# A nanobody against an Acinetobacter TetR-family regulator

The target is a TetR-family transcriptional regulator from Acinetobacter: MAFNSHEDLRSYLIQTLIGFYQKITCVENAAFMRLVIERSQSDPELALYLHERGPEYVQKTIACALAQATQQGKINCSQPLHSAIMYFGILRNIEWKVTMGVPMKIDDQEILDHIEYCVDVFLNGHRIS

The starting nanobody, numbered sequentially like the target, is: QVQLQESGGGLVQAGGSLRLSCAASGSIGKIFSMGWYRQAPGKQRELVAHSYSGGATLYADSVKGRFTISRDNAKNTVYLQMNSLKPEDTAVYYCNARLTDDSGNRYQYWGQGTQVTVSS

A model of the two together, with the target as the first chain:
């Protein structure tokens, strides 16, 4: 995956998290995740299977994008997999609350602002110095 | 400087349709998202829809299936097709654009708003 500019990378990272936000806040996804959590003690292979086909795959995809952007001189990312894990952690608090049924009001404007803020902090931590 | 020019608001009966337009003008950087917000009297401004330059969109739950956001990147213009309008959609609709200037600084710009009134 090649980026024409630093701004193209930023846009890709923001839009990836918007998609993830939409997935984790989907009612069907939250119900599925609760079922997986409940069943994981009696079927630990289910958790491994789902991790390998979902989160691990997406993390590797982002890690490859960060490594390539580093090779292109757009950012300085020495540990692409660690950075990808941190990047997906941006929405972990929301995912936890939705999955556990914690009462909260979700303001889409605040989430968009939060995603953009976090991606900017993330990219500033990977700036070329 | 970026200026946002909204058009297409007005009065419409419930069940009707309106199409809002917002054109961005000026010469600064790259607009990476444009969208629509609305504010009814006595309420907080809320997101209606946003469109990102790579094609991602986000809609408020209250408008999903009824409103469609679209974008003409060549004209730096965003459109909101509003179908099956309800009295609850009555609000001032504001255009929003988010961009990066040539120096990498990030800005938001707001239009002055256009009134949408849906009569029952």
């Amino acid at each position: 995956m090649a980026f024409n500019s630093h701004e193209d990378l930023r846009s890709y990272l923001i839009q990836t998290l918007i998609g993830f936000y939409q997935k984790i806040t989907c009612v069907e996804n939250a119900a599925f995740m609760r079922l997986v959590i409940e069943r994981s003690q009696s079927d630990p292979e289910l958790a491994l299977y789902l991790h390998e086909r979902g989160p691990e795959y997406v993390q590797k995809t982002i890690a490859c994008a960060l490594a390539q952007a580093t090779q292109q001189g757009k950012i300085n990312c020495s540990q692409p997999l660690h950075s990808a894990i941190m990047y997906f952690g941006i929405l972990r608090n929301i995912e936890w609350k939705v999955t556990m049924g914690v009462p909260m009001k979700i303001d889409d404007q605040e989430i968009l602002d939060h995603i953009e803020y976090c991606v900017d902090v993330f990219l500033n931590g990977h700036r070329i110095s | 400087q970026v200026q946002l020019q909204e058009s297409g608001g007005g009065l419409v009966q419930a069940g009707g349709s309106l199409r809002l337009s917002c054109a961005a003008s000026g010469s600064i950087g790259k607009i990476f998202s444009m969208g629509w917000y609305r504010q009814a009297p006595g309420k907080q401004r809320e997101l209606v829809a946003h469109s990102y330059s790579g094609g991602a969109t986000l809609y408020a739950d209250s408008v999903k299936g009824r409103f469609t956001i679209s974008r003409d990147n060549a004209k730096n213009t965003v459109y909101l097709q509003m179908n099956s309008l309800k009295p609850e959609d009555t609000a001032v609709y504001y255009c929003n654009a988010r961009l990066t200037d040539d120096s990498g600084n990030r800005y938001q710009y707001w239009g002055q708003g256009t009134q949408v009134t849906v009569s029952s």

All structures and binding outcomes here are computational predictions, and none has been measured.

## CDR1 and the target's N-terminal end

Step 1. The nanobody's Phe32 rests against target Arg10. What's the verdict on Phe32Arg?

Prediction: Unfavourable, with weaker binding than the starting design, which remains the current lead. The variant has no reliable placement. A positive charge beside Arg10 may be awkward in this setting.

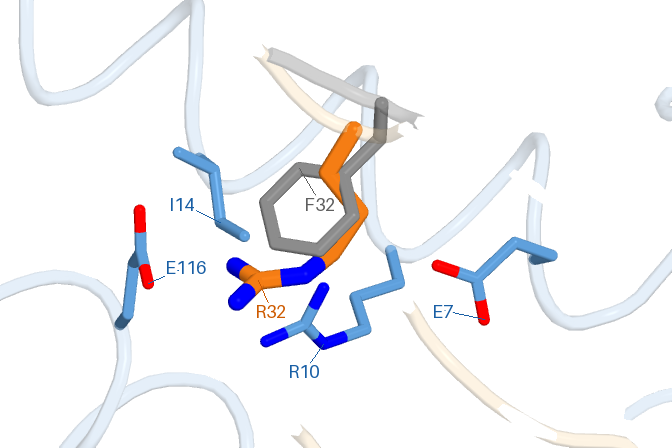
Phe32Arg overlaid on the lead's pose near target Glu7, Arg10, Ile14 and Glu116, with the old side chain gray, the new one orange and target residues blue. These views use one predicted model apiece and draw its polar contacts as dashes; the description keeps to bonds found in a majority of the models.

Step 2. Lys30 forms a salt bridge with target Asp8. Should Lys30Arg bind worse than the current lead?

Prediction: Yes, worse, so Lys30 stays. The binding geometry becomes uncertain. Arginine preserves the charge, so its bulkier tip may be the difficulty.

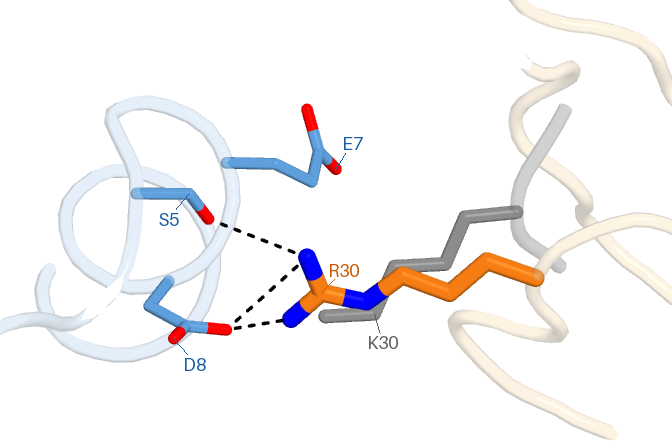
Lys30Arg with target Ser5, Glu7 and Asp8.

## The CDR2 turn

Step 3. The backbones of Gly54 and Thr57 hydrogen-bond to target Gln15 and Gln22, respectively. What happens to binding with Gly54Thr and Thr57Ser together?

Prediction: It likely goes down, and both are dropped. No dependable pose emerges. Glycine allows backbone angles that threonine resists, which could matter in this turn, but neither mutation is tested alone.

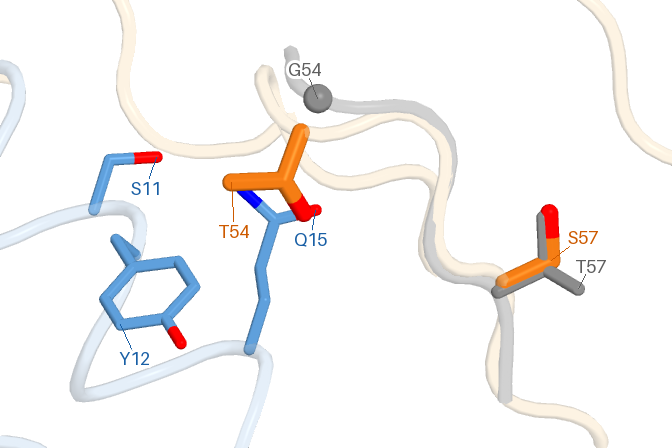
The Gly54Thr/Thr57Ser variant overlaid on the lead's pose, with target Ser11, Tyr12 and Gln15.

Step 4. Ser53 only grazes target Ser11. What's Ser53Asp likely to do to binding?

Prediction: Likely enhance it greatly, making this variant the current lead. Asp53 itself makes no lasting contact with the target. Elsewhere, Tyr52 now leans on target Glu116, Gln108 hydrogen-bonds to target Asp113, and Trp110 meets target Gln109. Tyr52 and Gly54 lose their contacts with target Gln15, and Thr100 loses its hydrogen bond to target Glu7. These exchanges do not clearly explain the gain; aspartate may favor a useful loop shape.

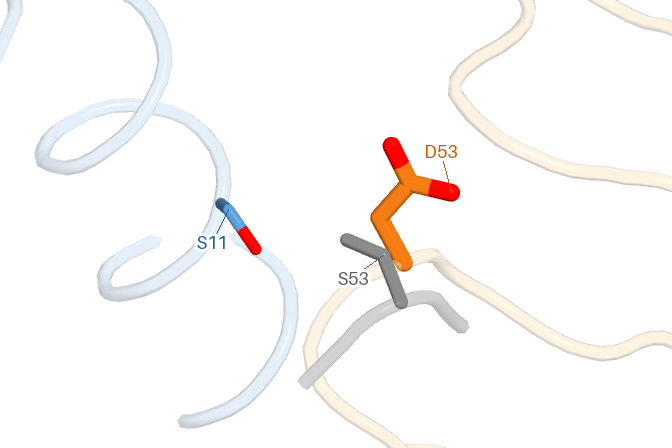
Ser53Asp beside target Ser11.

## CDR1 and CDR2 along the target's helices

Step 5. In the current lead, Lys30 has no stable partner, while Phe32 lies against target Arg10 and Glu116. What's the verdict on Lys30Arg with Phe32Arg?

Prediction: Very unfavourable, with much weaker binding, so the pair is discarded. The complex is too uncertain to read contacts from, and the two mutations' effects cannot be separated.

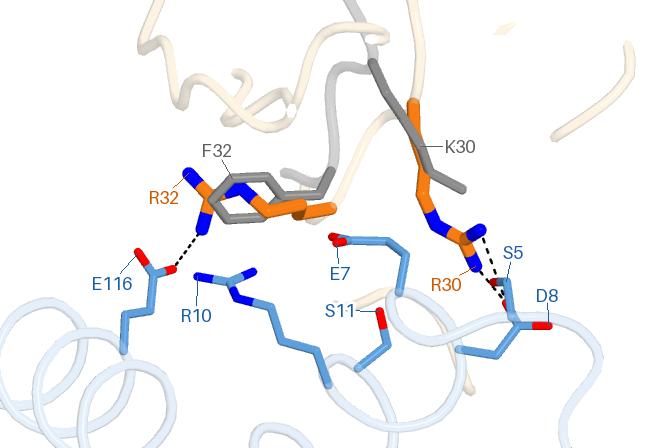
Lys30Arg and Phe32Arg with target Ser5, Glu7, Asp8, Arg10, Ser11 and Glu116.

Step 6. Tyr52 nestles against target Ile14, Ile18, Leu112 and Glu116, also hydrogen-bonding to Glu116. Should Tyr52His bind worse than the current lead?

Prediction: Yes, far worse, and tyrosine is retained. The variant finds no convincing position. Shorter and more polar, histidine probably cannot both cover the hydrophobic patch and reach the glutamate.

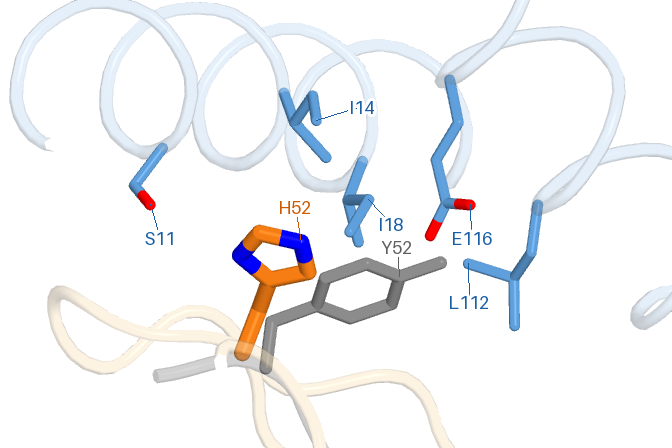
Tyr52His among target Ser11, Ile14, Ile18, Leu112 and Glu116.

Step 7. Phe32 contacts target Arg10 and Glu116. Ala56 sits against target Gln15 and Ile18, its backbone hydrogen-bonded to Gln15. What happens to binding with Phe32Met and Ala56Lys?

Prediction: It likely drops sharply, and neither is kept. The docking is unresolved. A long, charged lysine may crowd alanine's snug site, though the methionine could also be responsible.

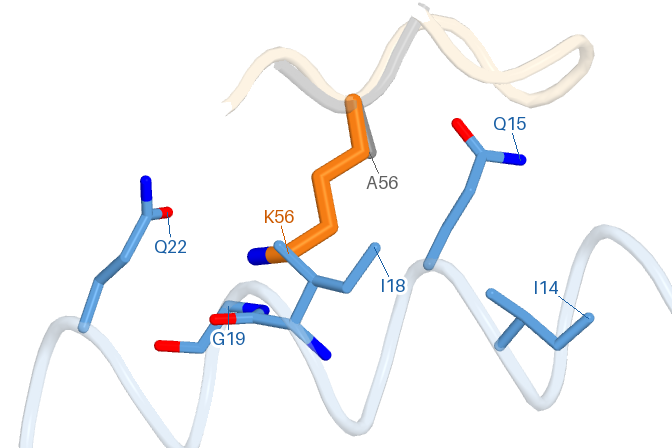
Ala56Lys overlaid on the lead's pose, near target Ile14, Gln15, Ile18, Gly19 and Gln22.

Step 8. Tyr52 still spans target Ile14, Ile18 and Leu112 and hydrogen-bonds to target Glu116. What's Tyr52Ile likely to do to binding?

Prediction: Likely diminish it greatly, so the lead stands. The nanobody adopts a different pose, with Ile52 against the target's Phe32, Leu46, Tyr49 and Leu50. Hydrophobicity alone seems insufficient at the original site, since isoleucine lacks tyrosine's ring and hydroxyl.

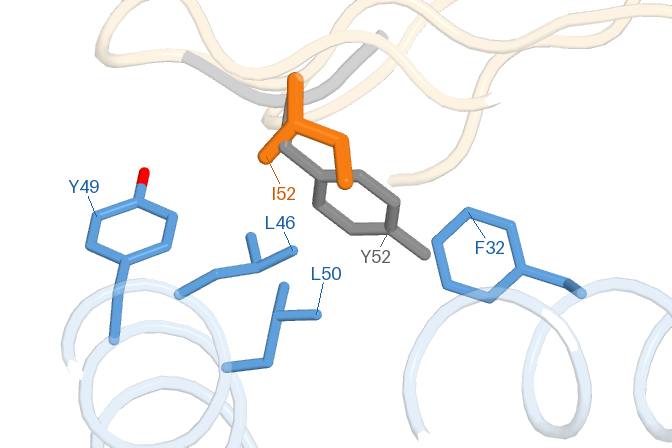
Tyr52Ile with target Phe32, Leu46, Tyr49 and Leu50, the lead superimposed on the variant's pose.

## Position 58 and the hydrophobic patch

Step 9. Leu58 touches target Tyr21, Gln22, Asp108 and Leu112. What's the verdict on Leu58Ile?

Prediction: Unfavourable, with weaker binding, so the lead keeps leucine. Ile58 holds on to target Tyr21 and Leu112 but loses Gln22 and Asp108. Branching closer to the backbone probably fits this pose less well.

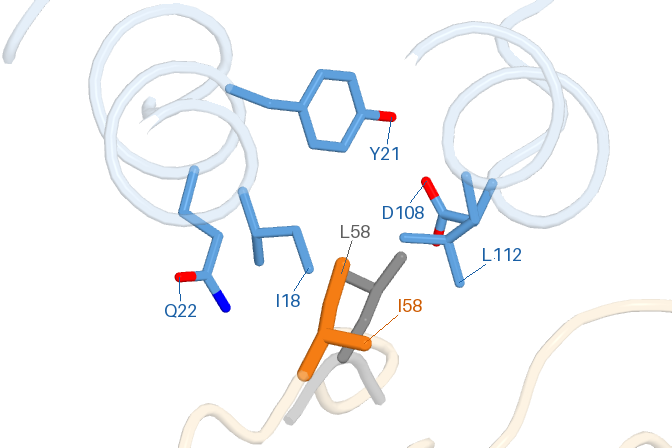
Leu58Ile with target Ile18, Tyr21, Gln22, Asp108 and Leu112.

Step 10. Phe32 rests on target Arg10 and Glu116, and Leu58 on target Tyr21, Gln22, Asp108 and Leu112. Should Phe32Arg with Leu58Ile bind worse than the current lead?

Prediction: No, it should bind better, and it becomes the current lead, with Asp53 carried along. The pose shifts. Arg32 forms a salt bridge with target Glu7 while staying against the like-charged Arg10, and Ile58 settles on target Gln15, Ile18 and Leu112. Lys30 also pairs with Glu7, and framework Tyr37 and Leu47 gain contacts with target Asp108. Leu47 gives up target Leu112, and Tyr52 gives up both that residue and Ile18.

Each mutation was unfavourable alone, although Phe32Arg was tried alone only before Asp53 arrived. The shift plausibly suits both, giving arginine an acidic partner and isoleucine a better-fitting surface.

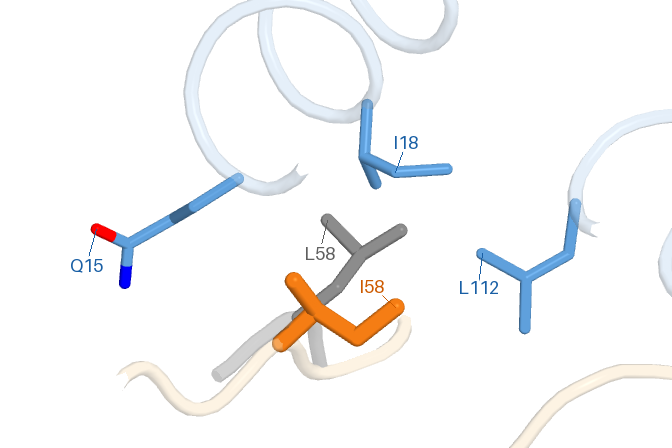
Leu58Ile with target Gln15, Ile18 and Leu112, the previous lead superimposed on the variant's pose.

## The loops facing the target's acidic residues

Step 11. Ser33 brushes target Glu116. In CDR3, Arg106 lies against target Tyr117, forms a salt bridge with target Asp113 and hydrogen-bonds to its backbone. What happens to binding with Ser33Arg and Arg106Ala?

Prediction: It likely falls steeply, and both are rejected. No trustworthy arrangement results. Alanine cannot replace Arg106's charge pairing, and Arg33 may add crowding; either could account for the loss.

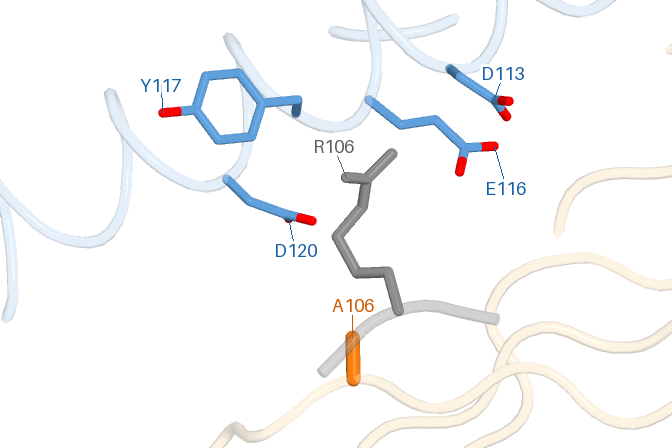
Arg106Ala with target Asp113, Glu116, Tyr117 and Asp120.

Step 12. Tyr52 now contacts target Ser11, Ile14 and Glu116, keeping its hydrogen bond to Glu116. What's Tyr52His likely to do to binding here?

Prediction: Likely diminish it severely, so Tyr52 stays. The placement is again uncertain. Tyrosine's reach to Glu116, common to both poses, appears hard to replace.

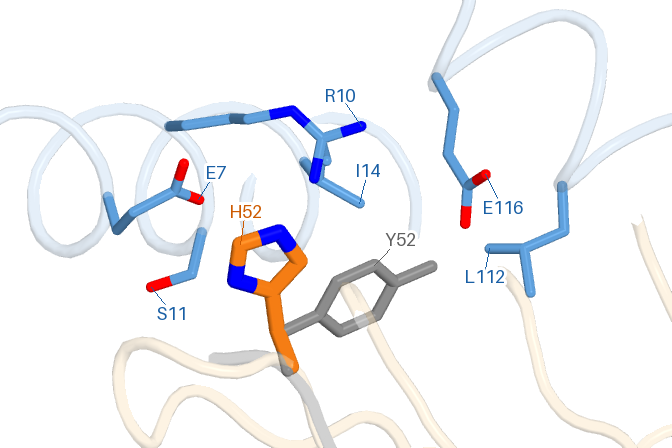
Tyr52His overlaid on the lead's pose, with target Glu7, Arg10, Ser11, Ile14, Leu112 and Glu116.

Step 13. Asp53 makes only glancing contact with target Glu7. What's the verdict on Asp53Thr?

Prediction: Strongly unfavourable, with much weaker binding, and aspartate remains. The variant has no well-defined pose. So faint a contact cannot explain this, which again suggests an indirect role for Asp53.

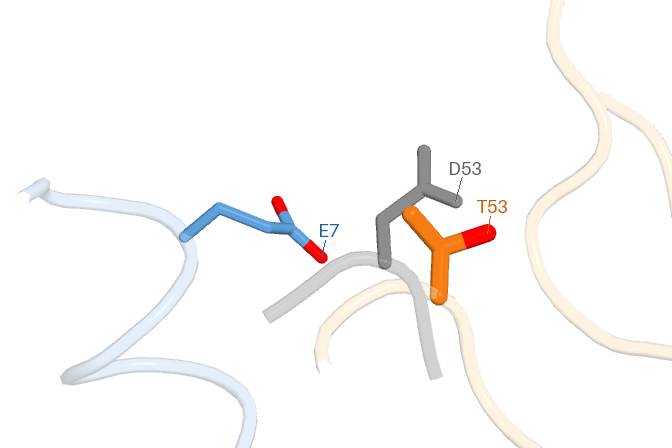
Asp53Thr beside target Glu7.

Step 14. Arg98 in CDR3 forms salt bridges with target Asp113 and Glu116, lies along target Leu112 and hydrogen-bonds to the backbone of target Gln109. Should Arg98Tyr bind worse than the current lead?

Prediction: Yes, much worse, so it is set aside. Its position on the target is unclear. Neutral tyrosine cannot make either salt bridge, and this acidic site probably needs a long, positive side chain.

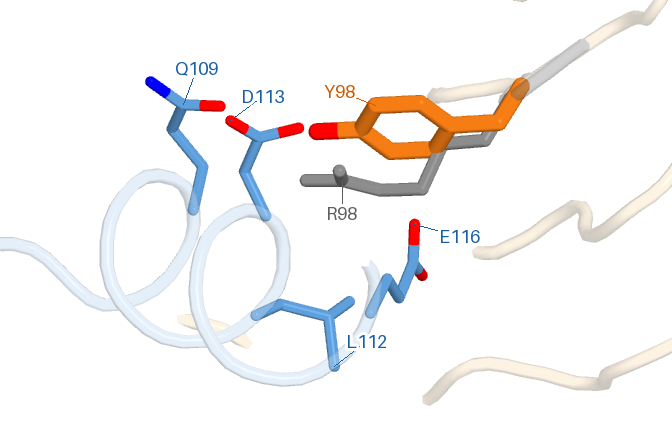
Arg98Tyr overlaid on the lead's pose, with target Gln109, Leu112, Asp113 and Glu116.

Step 15. Asp53 skims target Glu7, and Gly54 lightly touches target Glu7, Asp8 and Ser11. What happens to binding with Asp53Ser and Gly54Ala?

Prediction: It likely goes far down, leaving the lead unchanged. The pose cannot be pinned down. Returning to serine may undo the gain of step 4, and alanine may strain the turn, but their shares are unknown.

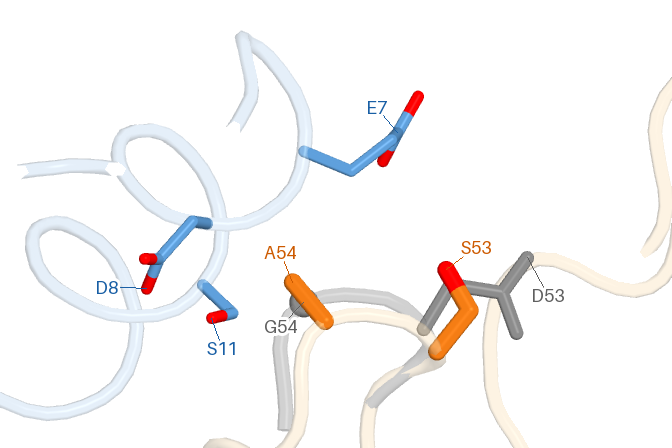
Asp53Ser and Gly54Ala overlaid on the lead's pose, near target Glu7, Asp8 and Ser11.

Step 16. Ser33 has marginal contact with target Glu116, as Asp53 does with target Glu7. What are Ser33Gly and Asp53Ile likely to do to binding?

Prediction: Likely diminish it greatly, so neither is adopted. No credible complex emerges. The result fits a preference for aspartate at 53, although glycine at 33 could also loosen CDR1.

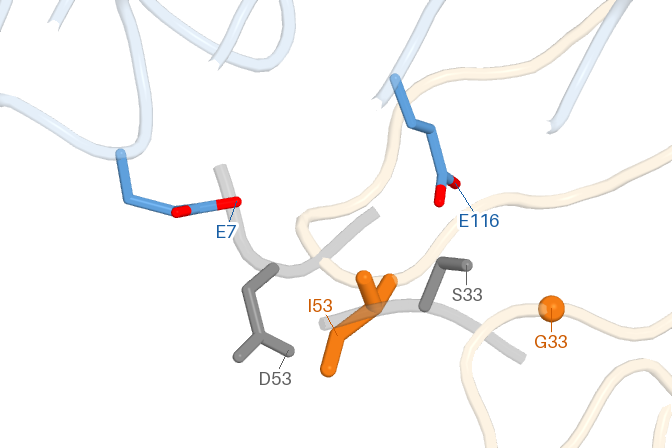
Ser33Gly and Asp53Ile with target Glu7 and Glu116.

## The whole interface

The best design is that of step 10, carrying Phe32Arg, Ser53Asp and Leu58Ile: QVQLQESGGGLVQAGGSLRLSCAASGSIGKIRSMGWYRQAPGKQRELVAHSYDGGATIYADSVKGRFTISRDNAKNTVYLQMNSLKPEDTAVYYCNARLTDDSGNRYQYWGQGTQVTVSS

It is predicted to bind far better than the starting nanobody, with moderate confidence in the modelled interface.

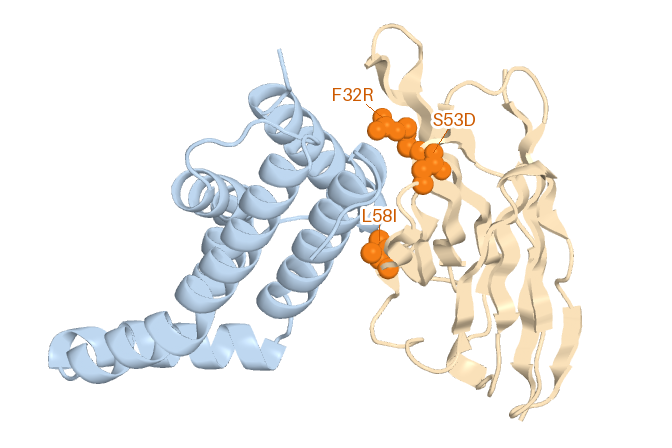
The final complex, with the target pale blue, the nanobody pale orange and side chains that differ from the start as orange spheres.

What does this target want from a binder?

The predictions favor positive side chains facing its acidic residues: Arg98 toward target Asp113 and Glu116, Arg106 toward Asp113, and Lys30 and Arg32 toward target Glu7. Of these, Arg98 has the clearest support from a single mutation. Framework Tyr37, Leu47 and Trp110 complete the interface around target Asp108 and Gln109.

In CDR2, they favor tyrosine at 52, with a ring to cover target Ile14 and a hydroxyl to reach target Glu116, and aspartate at 53, despite its scant contact. Position 58 suits an aliphatic side chain against target Leu112, with isoleucine preferred only alongside Arg32. Small residues at 54 and 56, whose neighborhood is the target's Ser11 and Gln15, look safest left as glycine and alanine, though they were changed only in pairs with other positions.

The predictions argue against replacing Tyr52, Asp53 or Arg98, against arginine at 30, and against adopting Phe32Arg or Leu58Ile without the other.